Substitutions in a nanobody against a YtkA-like domain

The target is a YtkA-like domain-containing protein from Rhodobacterales, possibly just one domain of it. The site is a stretch of strands with neighbouring loops, mixing charged and hydrophobic side chains.

Target sequence: MHWLLLVLLSIFALPDTAGAMDAIGKVRRERPADLDASTTVATRYGTLQASYETDFPELPLNSVHTWRLSLQDKNGLPVVGADIDLTADMPEHLHGMTTTPLIQESDTPGLYLVRGMNFHMPGYWEVTLDISGAGSRHLLRFNLIVGESQRAPEGRKADES

Starting nanobody (VHH): QVQLQESGGGLVQPGGSLRLSCAASGSDARVYVMGWYRQAPGKQREQVATITLTGKTKYADSVKGRFTISRDNAKNTVYLQMNSLKPEDTAVYYCNAHSLDYEGDGDESWGQGTQVTVSS

A model of the two together, with the target as the first chain:
């Protein structure tokens, strides 16, 4: 008396395709029509707020630079000791930032220096932060437009108010 | 909405091994962080291990050196290899995932849990 284990080995037929969907689960998508590109973002219930600043009036294209990233809790107090993981990609192009930034907490409470930011293509970028501190985990996303300020739509004049 | 399907729990003797699996499905949302938590009777749920999209891992001190978390990003699947199991590892193990919706709002999903029992 033998019995088949009907447990067929799960079929892993496609580990090597380019579609492994680029290994990070990316799906090509268009930028939202009502894009919010604020430099300040918060979790849904305001439990964490993040803001970034740079030394540049516009995000530089193809230039390695530093973000000054500020974290505050729901009471507006600085979040110290956070462990931050950052990813950046272009949803319309299915590829991401080619550098891996170094993130270090500064001497100013709640301020983190993100060294090695580089946006090598103009267009829509998403920067996602995975932030862990004091037993809480937060995901936040900045939406960025890089290198498009000089490509104003044809027929639109600046300063229309 | 991400749905989590766990497998691999069961009864094992002390010193044995188990491998837990959890697959995320039902959404096009990117799953940035996956992990395992556990809850023993009468205790609070505790983090066991987490892993990010970039492969950065964290472990509870009680499992370091015995448990290994890994993930297959293409399949949105996380694994927990549990070696040298002890009676104190007995718990319901829950899969957890963190994702963002289209509008950029954070979303957290939990599995139903799988029982791991370490007993002679």
């Amino acid at each position: 008396m033998h019995w088949l284990l009907l447990v067929l080995l799960s079929i892993f037929a496609l580990p090597d395709t380019a579609g492994a969907m680029d290994a990070i689960g990316k799906v090509r998508r268009e930028r939202p029509a009502d894009l919010d590109a604020s430099t300040t973002v918060a979790t849904r219930y305001g439990t964490l707020q993040a803001s970034y600043e740079t030394d540049f009036p516009e995000l530089p294209l193809n230039s390695v630079h530093t973000w000054r990233l500020s974290l505050q809790d729901k009471n507006g107090l600085p979040v110290v000791g956070a462990d931050i993981d950052l990813t950046a990609d272009m949803p319309e192009h299915l590829h991401g930032m080619t550098t891996t930034p170094l993130i270090q907490e500064s001497d100013t409470p709640g301020l983190y220096l993100v060294r090695g930011m580089n946006f090598h293509m103009p267009g829509y970028w998403e920067v996602t932060l995975d932030i862990s501190g004091a037993g809480s985990r937060h995901l936040l996303r900045f939406n960025l437009i890089v290198g498009e300020s000089q490509r104003a739509p044809e027929g639109r004049k600046a300063d229309e108010s | 909405q991400v749905q989590l399907q766990e497998s691999g729990g069961g009864l094992v003797q002390p010193g044995g091994s188990l491998r837990l699996s959890c697959a995320a499905s039902g959404s096009d949302a990117r799953v940035y962080v996956m992990g395992w938590y556990r809850q023993a009777p009468g205790k609070q749920r505790e983090q066991v291990a987490t892993i990010t999209l970039t492969g950065k891992t964290k472990y509870a001190d009680s499992v370091k050196g015995r448990f290994t978390i890994s993930r297959d990003n293409a399949k949105n699947t996380v694994y927990l290899q549990m070696n040298s199991l002890k009676p104190e590892d007995t718990a319901v193990y829950y899969c957890n995932a963190h994702s963002l919706d289209y509008e950029g709002d954070g979303d957290e999903s939990w599995g139903q849990g799988t029982q791991v029992t370490v007993s002679s």

All structures and outcomes here are computational predictions, not assay results. Numbering runs sequentially along each chain, not by an antibody scheme. Each round makes two substitutions in the template, meaning the best binder so far, so neither can take sole credit or blame.

Round 1. E103R and D105K reverse two charges in CDR3. E103 grazes target R141, and D105 rests against target R44. The computed result is tighter binding, and this becomes the template. The pose shifts: R103 gains a backbone hydrogen bond to target N143, binder G104 pairs backbones with target R141, and K105 makes only light contacts. Removing acids beside arginines might sound costly, but neither formed a salt bridge, and the loop may simply settle better without them.

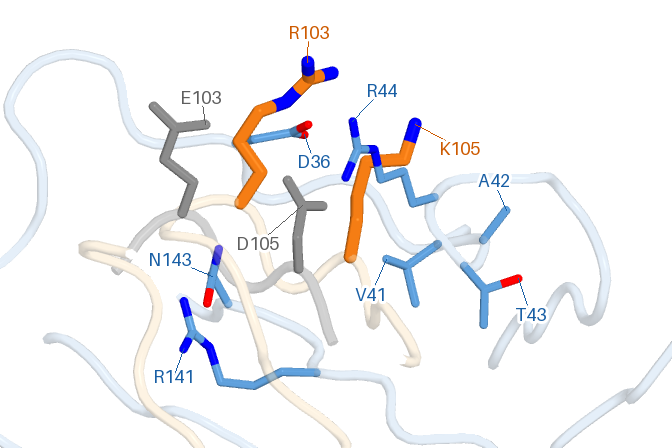
D105K and E103R near target R44, R141 and N143, with old side chains gray, new ones orange and target residues blue. Here and below, any dashes link polar atoms that lie close in one sampled model; a bond that most other predictions lack is treated as absent in the text.

Round 2. R103Y and G104A alter the residues whose backbone bonds reach target N143 and R141. The variant looks like a far worse binder in the prediction, so the template stays. Both bonds disappear as the pose shifts. Y103 only brushes the target, while A104 leans on target R141. Disturbed backbone pairing is a plausible cause.

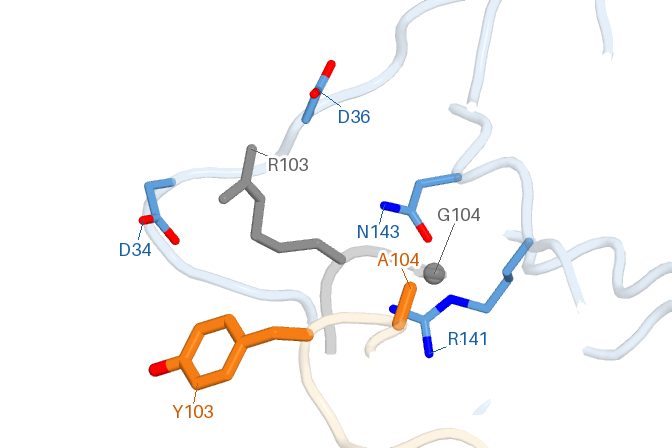
R103Y and G104A beside target D34, R141 and N143.

Round 3. T54D changes a CDR2 residue with no stable contact, and L100Q replaces a CDR3 leucine lying against target L139, L140 and R141. The pair is expected to lower affinity sharply and is dropped. No reliable pose emerges. A polar amide probably suits that hydrophobic patch poorly, though the added acid may also contribute.

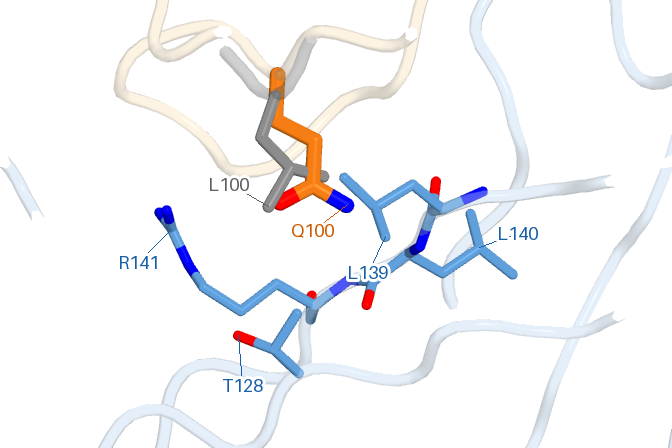
L100Q laid onto the template's pose, with target T128, L139, L140 and R141.

Round 4. H98L and L100F are both in CDR3, where H98 contacts target R137 and L139, and L100 covers target L139 to R141. Compared with the template, this binder shows a predicted gain in affinity and replaces it. L98 keeps the histidine's partners, and F100 also reaches target T128. Several CDR3 backbone bonds go as the pose shifts, so better hydrophobic coverage seems to outweigh them.

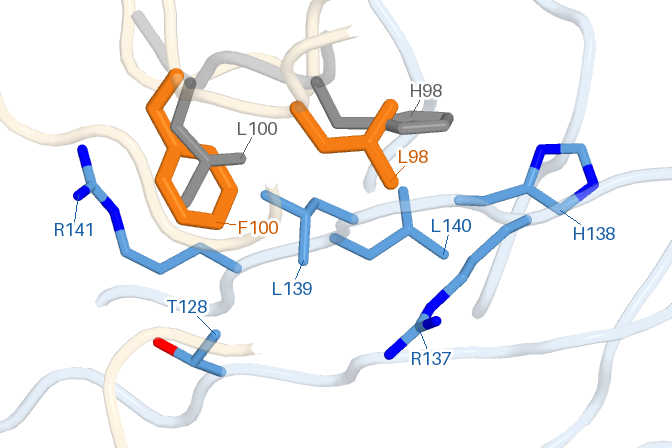
L100F and H98L with target T128 and R137 through R141.

Round 5. T52S trims a CDR2 residue that skims target D130 and R137, while G106S adds a side chain where CDR3 pairs backbones with target R44. After these substitutions, the binder is predicted to bind much more tightly, and it becomes the template. S52 remains peripheral, but S106 sits against target T43 and hydrogen-bonds to the backbone of target L139. In the shifted pose, binder Y32 bonds to target R141, and binder Y37 and T50 gain backbone-mediated bonds with target R137. This wider network may explain the gain.

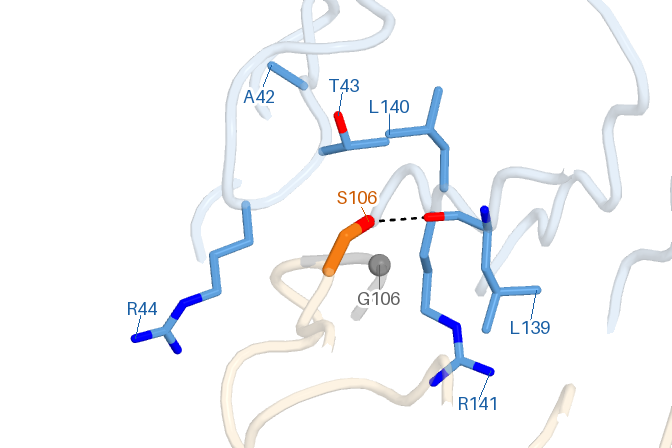
G106S among target A42 to R44 and L139 to R141.

Round 6. T50E replaces a CDR2 threonine that both hydrogen-bonds to and nestles against target R137. L98Q replaces a leucine contacting target H138 and L139. Modelled binding is far weaker, and the template stands. E50 forms a salt bridge with R137, but the pose moves, binder Y32 and Y37 lose their hydrogen bonds, and Q98 hardly reaches L139. One ion pair apparently cannot repay those losses.

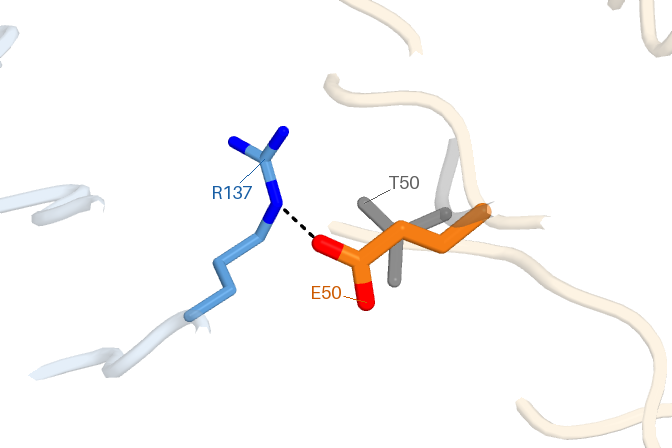
T50E next to target R137.

Round 7. K56N removes a CDR2 lysine salt-bridged to target D83 and D85, and G104T enlarges a glycine now just skirting target R141. The variant looks neither better nor worse in the prediction, so it is not adopted. N56 hydrogen-bonds to target R137, while T104 touches target P32 and bonds to target N143. These contacts may offset the lost bridges.

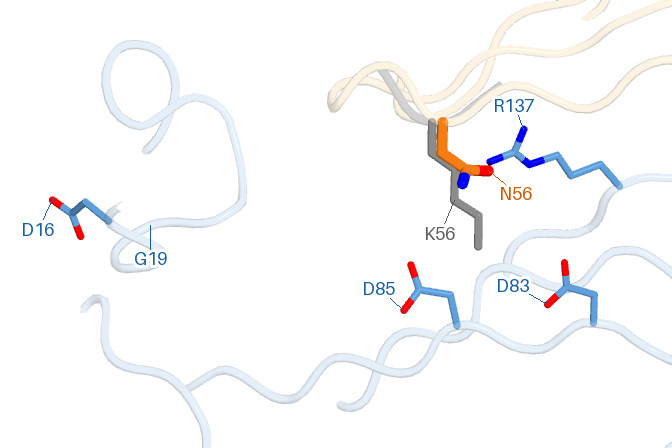
K56N with target D83, D85 and R137.

Round 8. Y32V shortens a CDR1 tyrosine that lies on target L139 and bonds to target R141, while G104F puts a ring on the lightly engaged glycine. Together they are expected to cut affinity heavily, and both are discarded. V32 retains only the L139 contact, F104 grazes target R44, and the shifted pose loses several contacts with target R137. Either the short valine or the bulky ring could be unseating the binder.

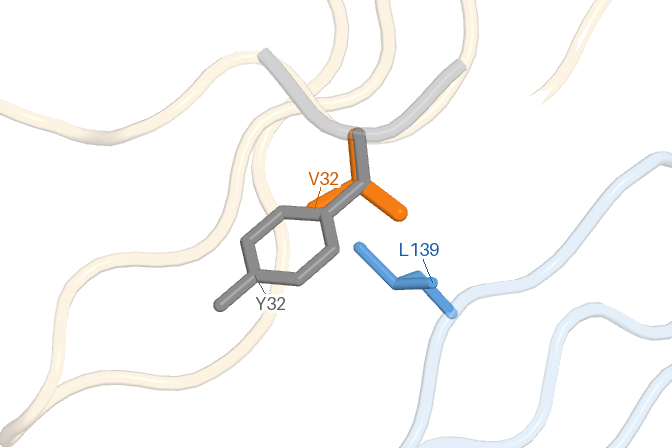
Y32V near target L139, with the old binder laid onto the new pose.

Round 9. S99W enlarges a CDR3 residue at the edge of target L139. S106T adds a methyl to the serine touching target T43 and bonding to the L139 backbone. Against the template, the model shows a loss of affinity, so neither is kept. W99 gains no real contact, and T106 keeps the bond but leans on L139 instead of T43. Binder K56 loses its bridge to target D85, though the contacts give no clear cause.

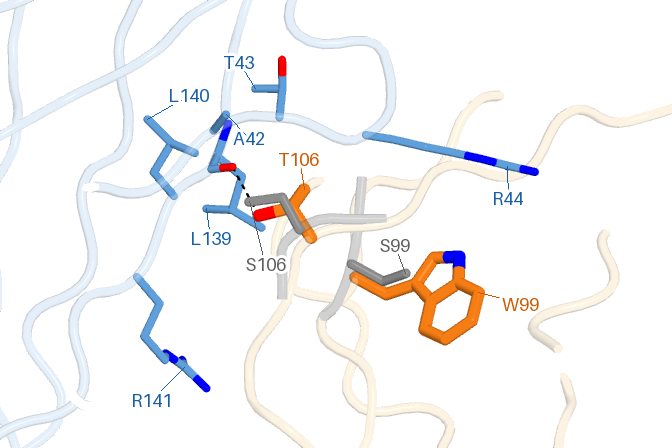
S106T and S99W near target T43, R44 and L139.

Round 10. T54M changes a residue that brushes target I24, and Y102K removes a CDR3 hydrogen bond to target D34. Afterwards the binder is predicted to bind about as before, and the template is retained. M54 finds no lasting partner, and K102 only skims target P32. Both positions seem peripheral.

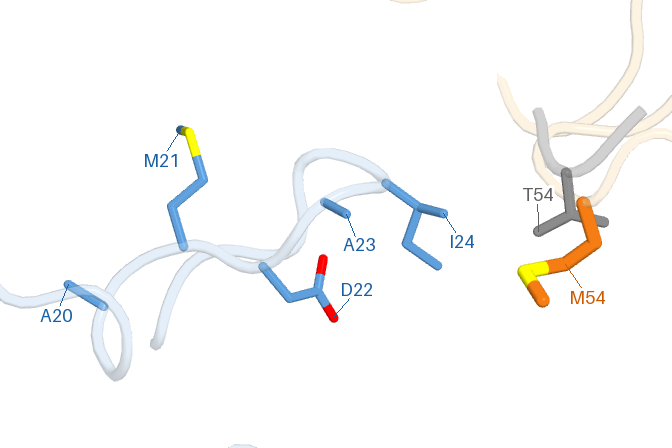
T54M beside target A20 through I24.

Round 11. I51G strips a CDR2 side chain in faint contact with target R137, and F100G strips the ring covering target T128 and L139 to R141. Computed binding is far weaker, so the template holds. The model finds no dependable pose. Losing the hydrophobic anchor is a likely reason, although glycine at 51 could also loosen the nanobody's fold.

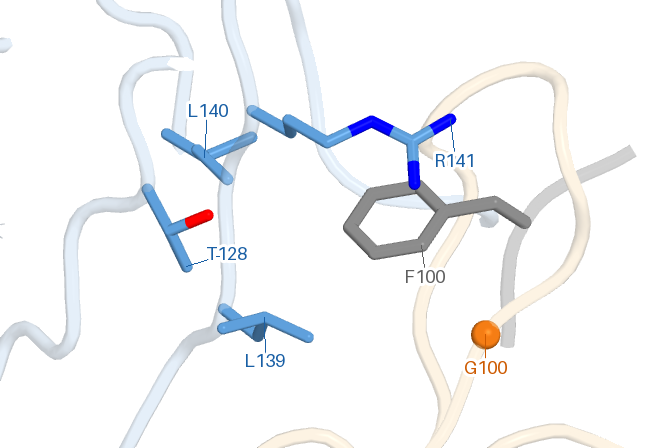
F100G with target T128, L139, L140 and R141.

Round 12. Y32K replaces the tyrosine engaging target L139 and R141, and V33I extends its CDR1 neighbour, which rests on target R137. The variant looks about equal to the template in predicted binding and is not carried forward. K32 still contacts L139, despite bringing its charge near R141, and I33 additionally reaches target D130. The tyrosine's hydrogen bond thus appears dispensable, at least alongside I33.

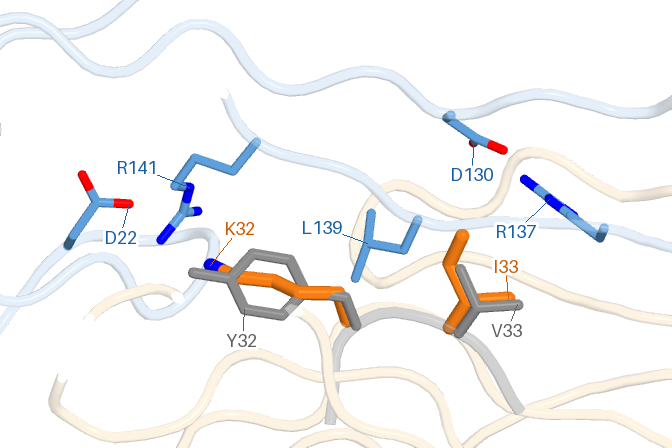
Y32K and V33I with target D130, R137, L139 and R141.

Round 13. T50E again replaces the threonine holding target R137, now with D107Q, which removes a CDR3 salt bridge to target R44. These are expected to reduce affinity greatly and are left out. E50 pairs with R137, but Q107 has no stable partner and the binder takes a different pose. Disturbing both arginine contacts probably undermines the original fit.

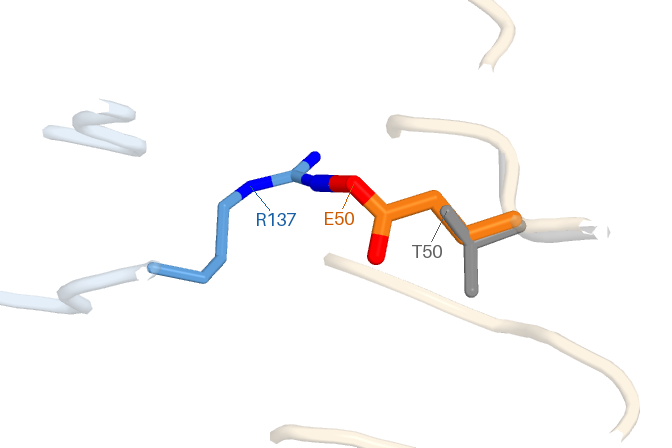
T50E and target R137, with the old binder laid onto the new pose.

Round 14. R30I replaces a CDR1 arginine that touches target G25 and K26 and bonds to the G25 backbone. T54S trims the threonine near target I24. Relative to the template, predicted affinity is essentially unchanged, so the template stays. Neither new residue keeps a consistent contact, suggesting that this target loop contributes little.

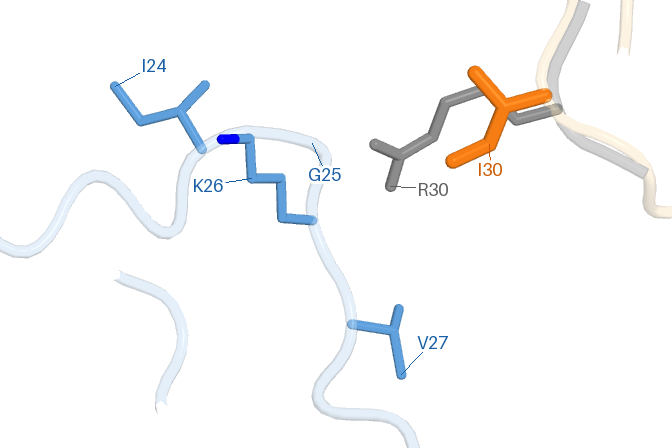
R30I beside target I24 through V27.

Round 15. T50E, at the contact with target R137, comes with E108W, replacing a CDR3 glutamate that lies against target Y45. The binder is then predicted to bind far more loosely, and the pair is dropped. E50 bridges to R137 and W108 leans on it, but the pose shifts and binder Y32 and Y37 lose their bonds. With three different partners giving large predicted losses, T50E is the common suspect, perhaps because glutamate is too long here.

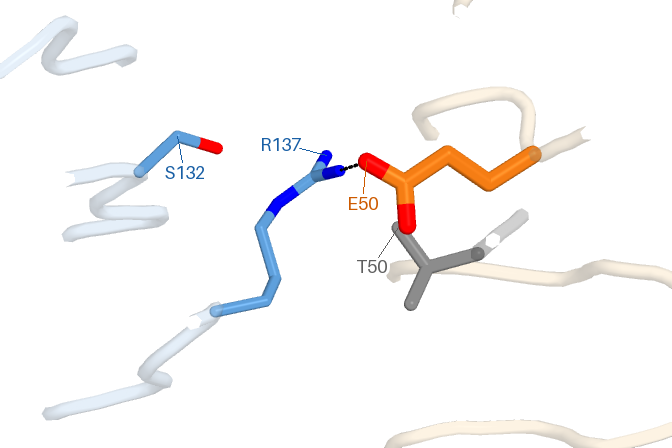
T50E with target S132 and R137.

Round 16. K58Q removes a CDR2 lysine that bridges to target D83 and touches target S132, while F100I swaps the ring over target T128 and L139 to R141 for a branched chain. The calculation gives much weaker binding, and the template is kept. Q58 bonds to S132 and contacts target R137, while I100 reaches only L139 and R141. Reduced coverage and the missing salt bridge may both matter.

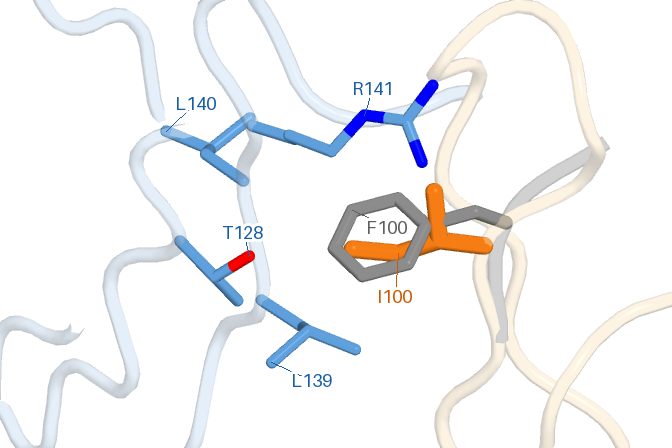
F100I with target T128, L139, L140 and R141.

The best design overall comes from round 5 and carries T52S, H98L, L100F, E103R, D105K and G106S. It is predicted to bind far better than the start, with a confidently modelled interface.

Final sequence: QVQLQESGGGLVQPGGSLRLSCAASGSDARVYVMGWYRQAPGKQREQVATISLTGKTKYADSVKGRFTISRDNAKNTVYLQMNSLKPEDTAVYYCNALSFDYRGKSDESWGQGTQVTVSS

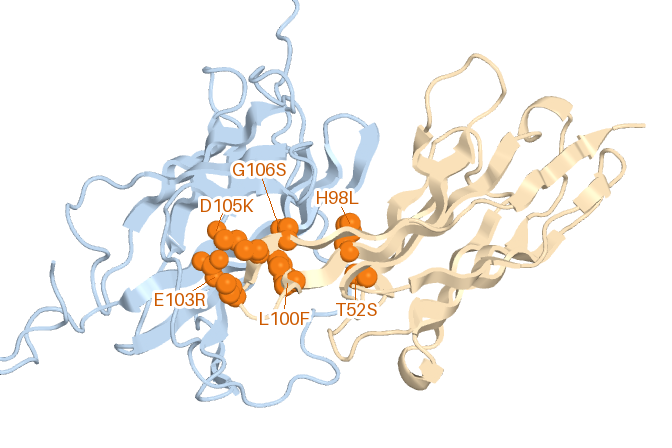
The final complex, with the target pale blue, the binder pale orange and side chains that differ from the start as orange spheres.

So what does this target want? The predictions favor a binder built around the target strand from R137 to N143. That means a broad hydrophobic side chain at binder position 100, best as phenylalanine, with leucine beside it at 98. They also favor small hydroxyl residues: T50 against target R137 and S106 against the backbone of target L139. Around this core, the best model matches charges, pairing binder R103 and K105 with target D34 and D36, binder K58 with target D83, and binder D107 with target R44.

Binder positions 30, 54 and 102 look tolerant, and 32 and 56 accept some replacements. The predictions argue against glutamate at 50 despite its salt bridge, and against glutamine, glycine or isoleucine at 100. They also suggest caution with glutamine at 98 and phenylalanine at 104. All of these preferences are inferred from paired substitutions.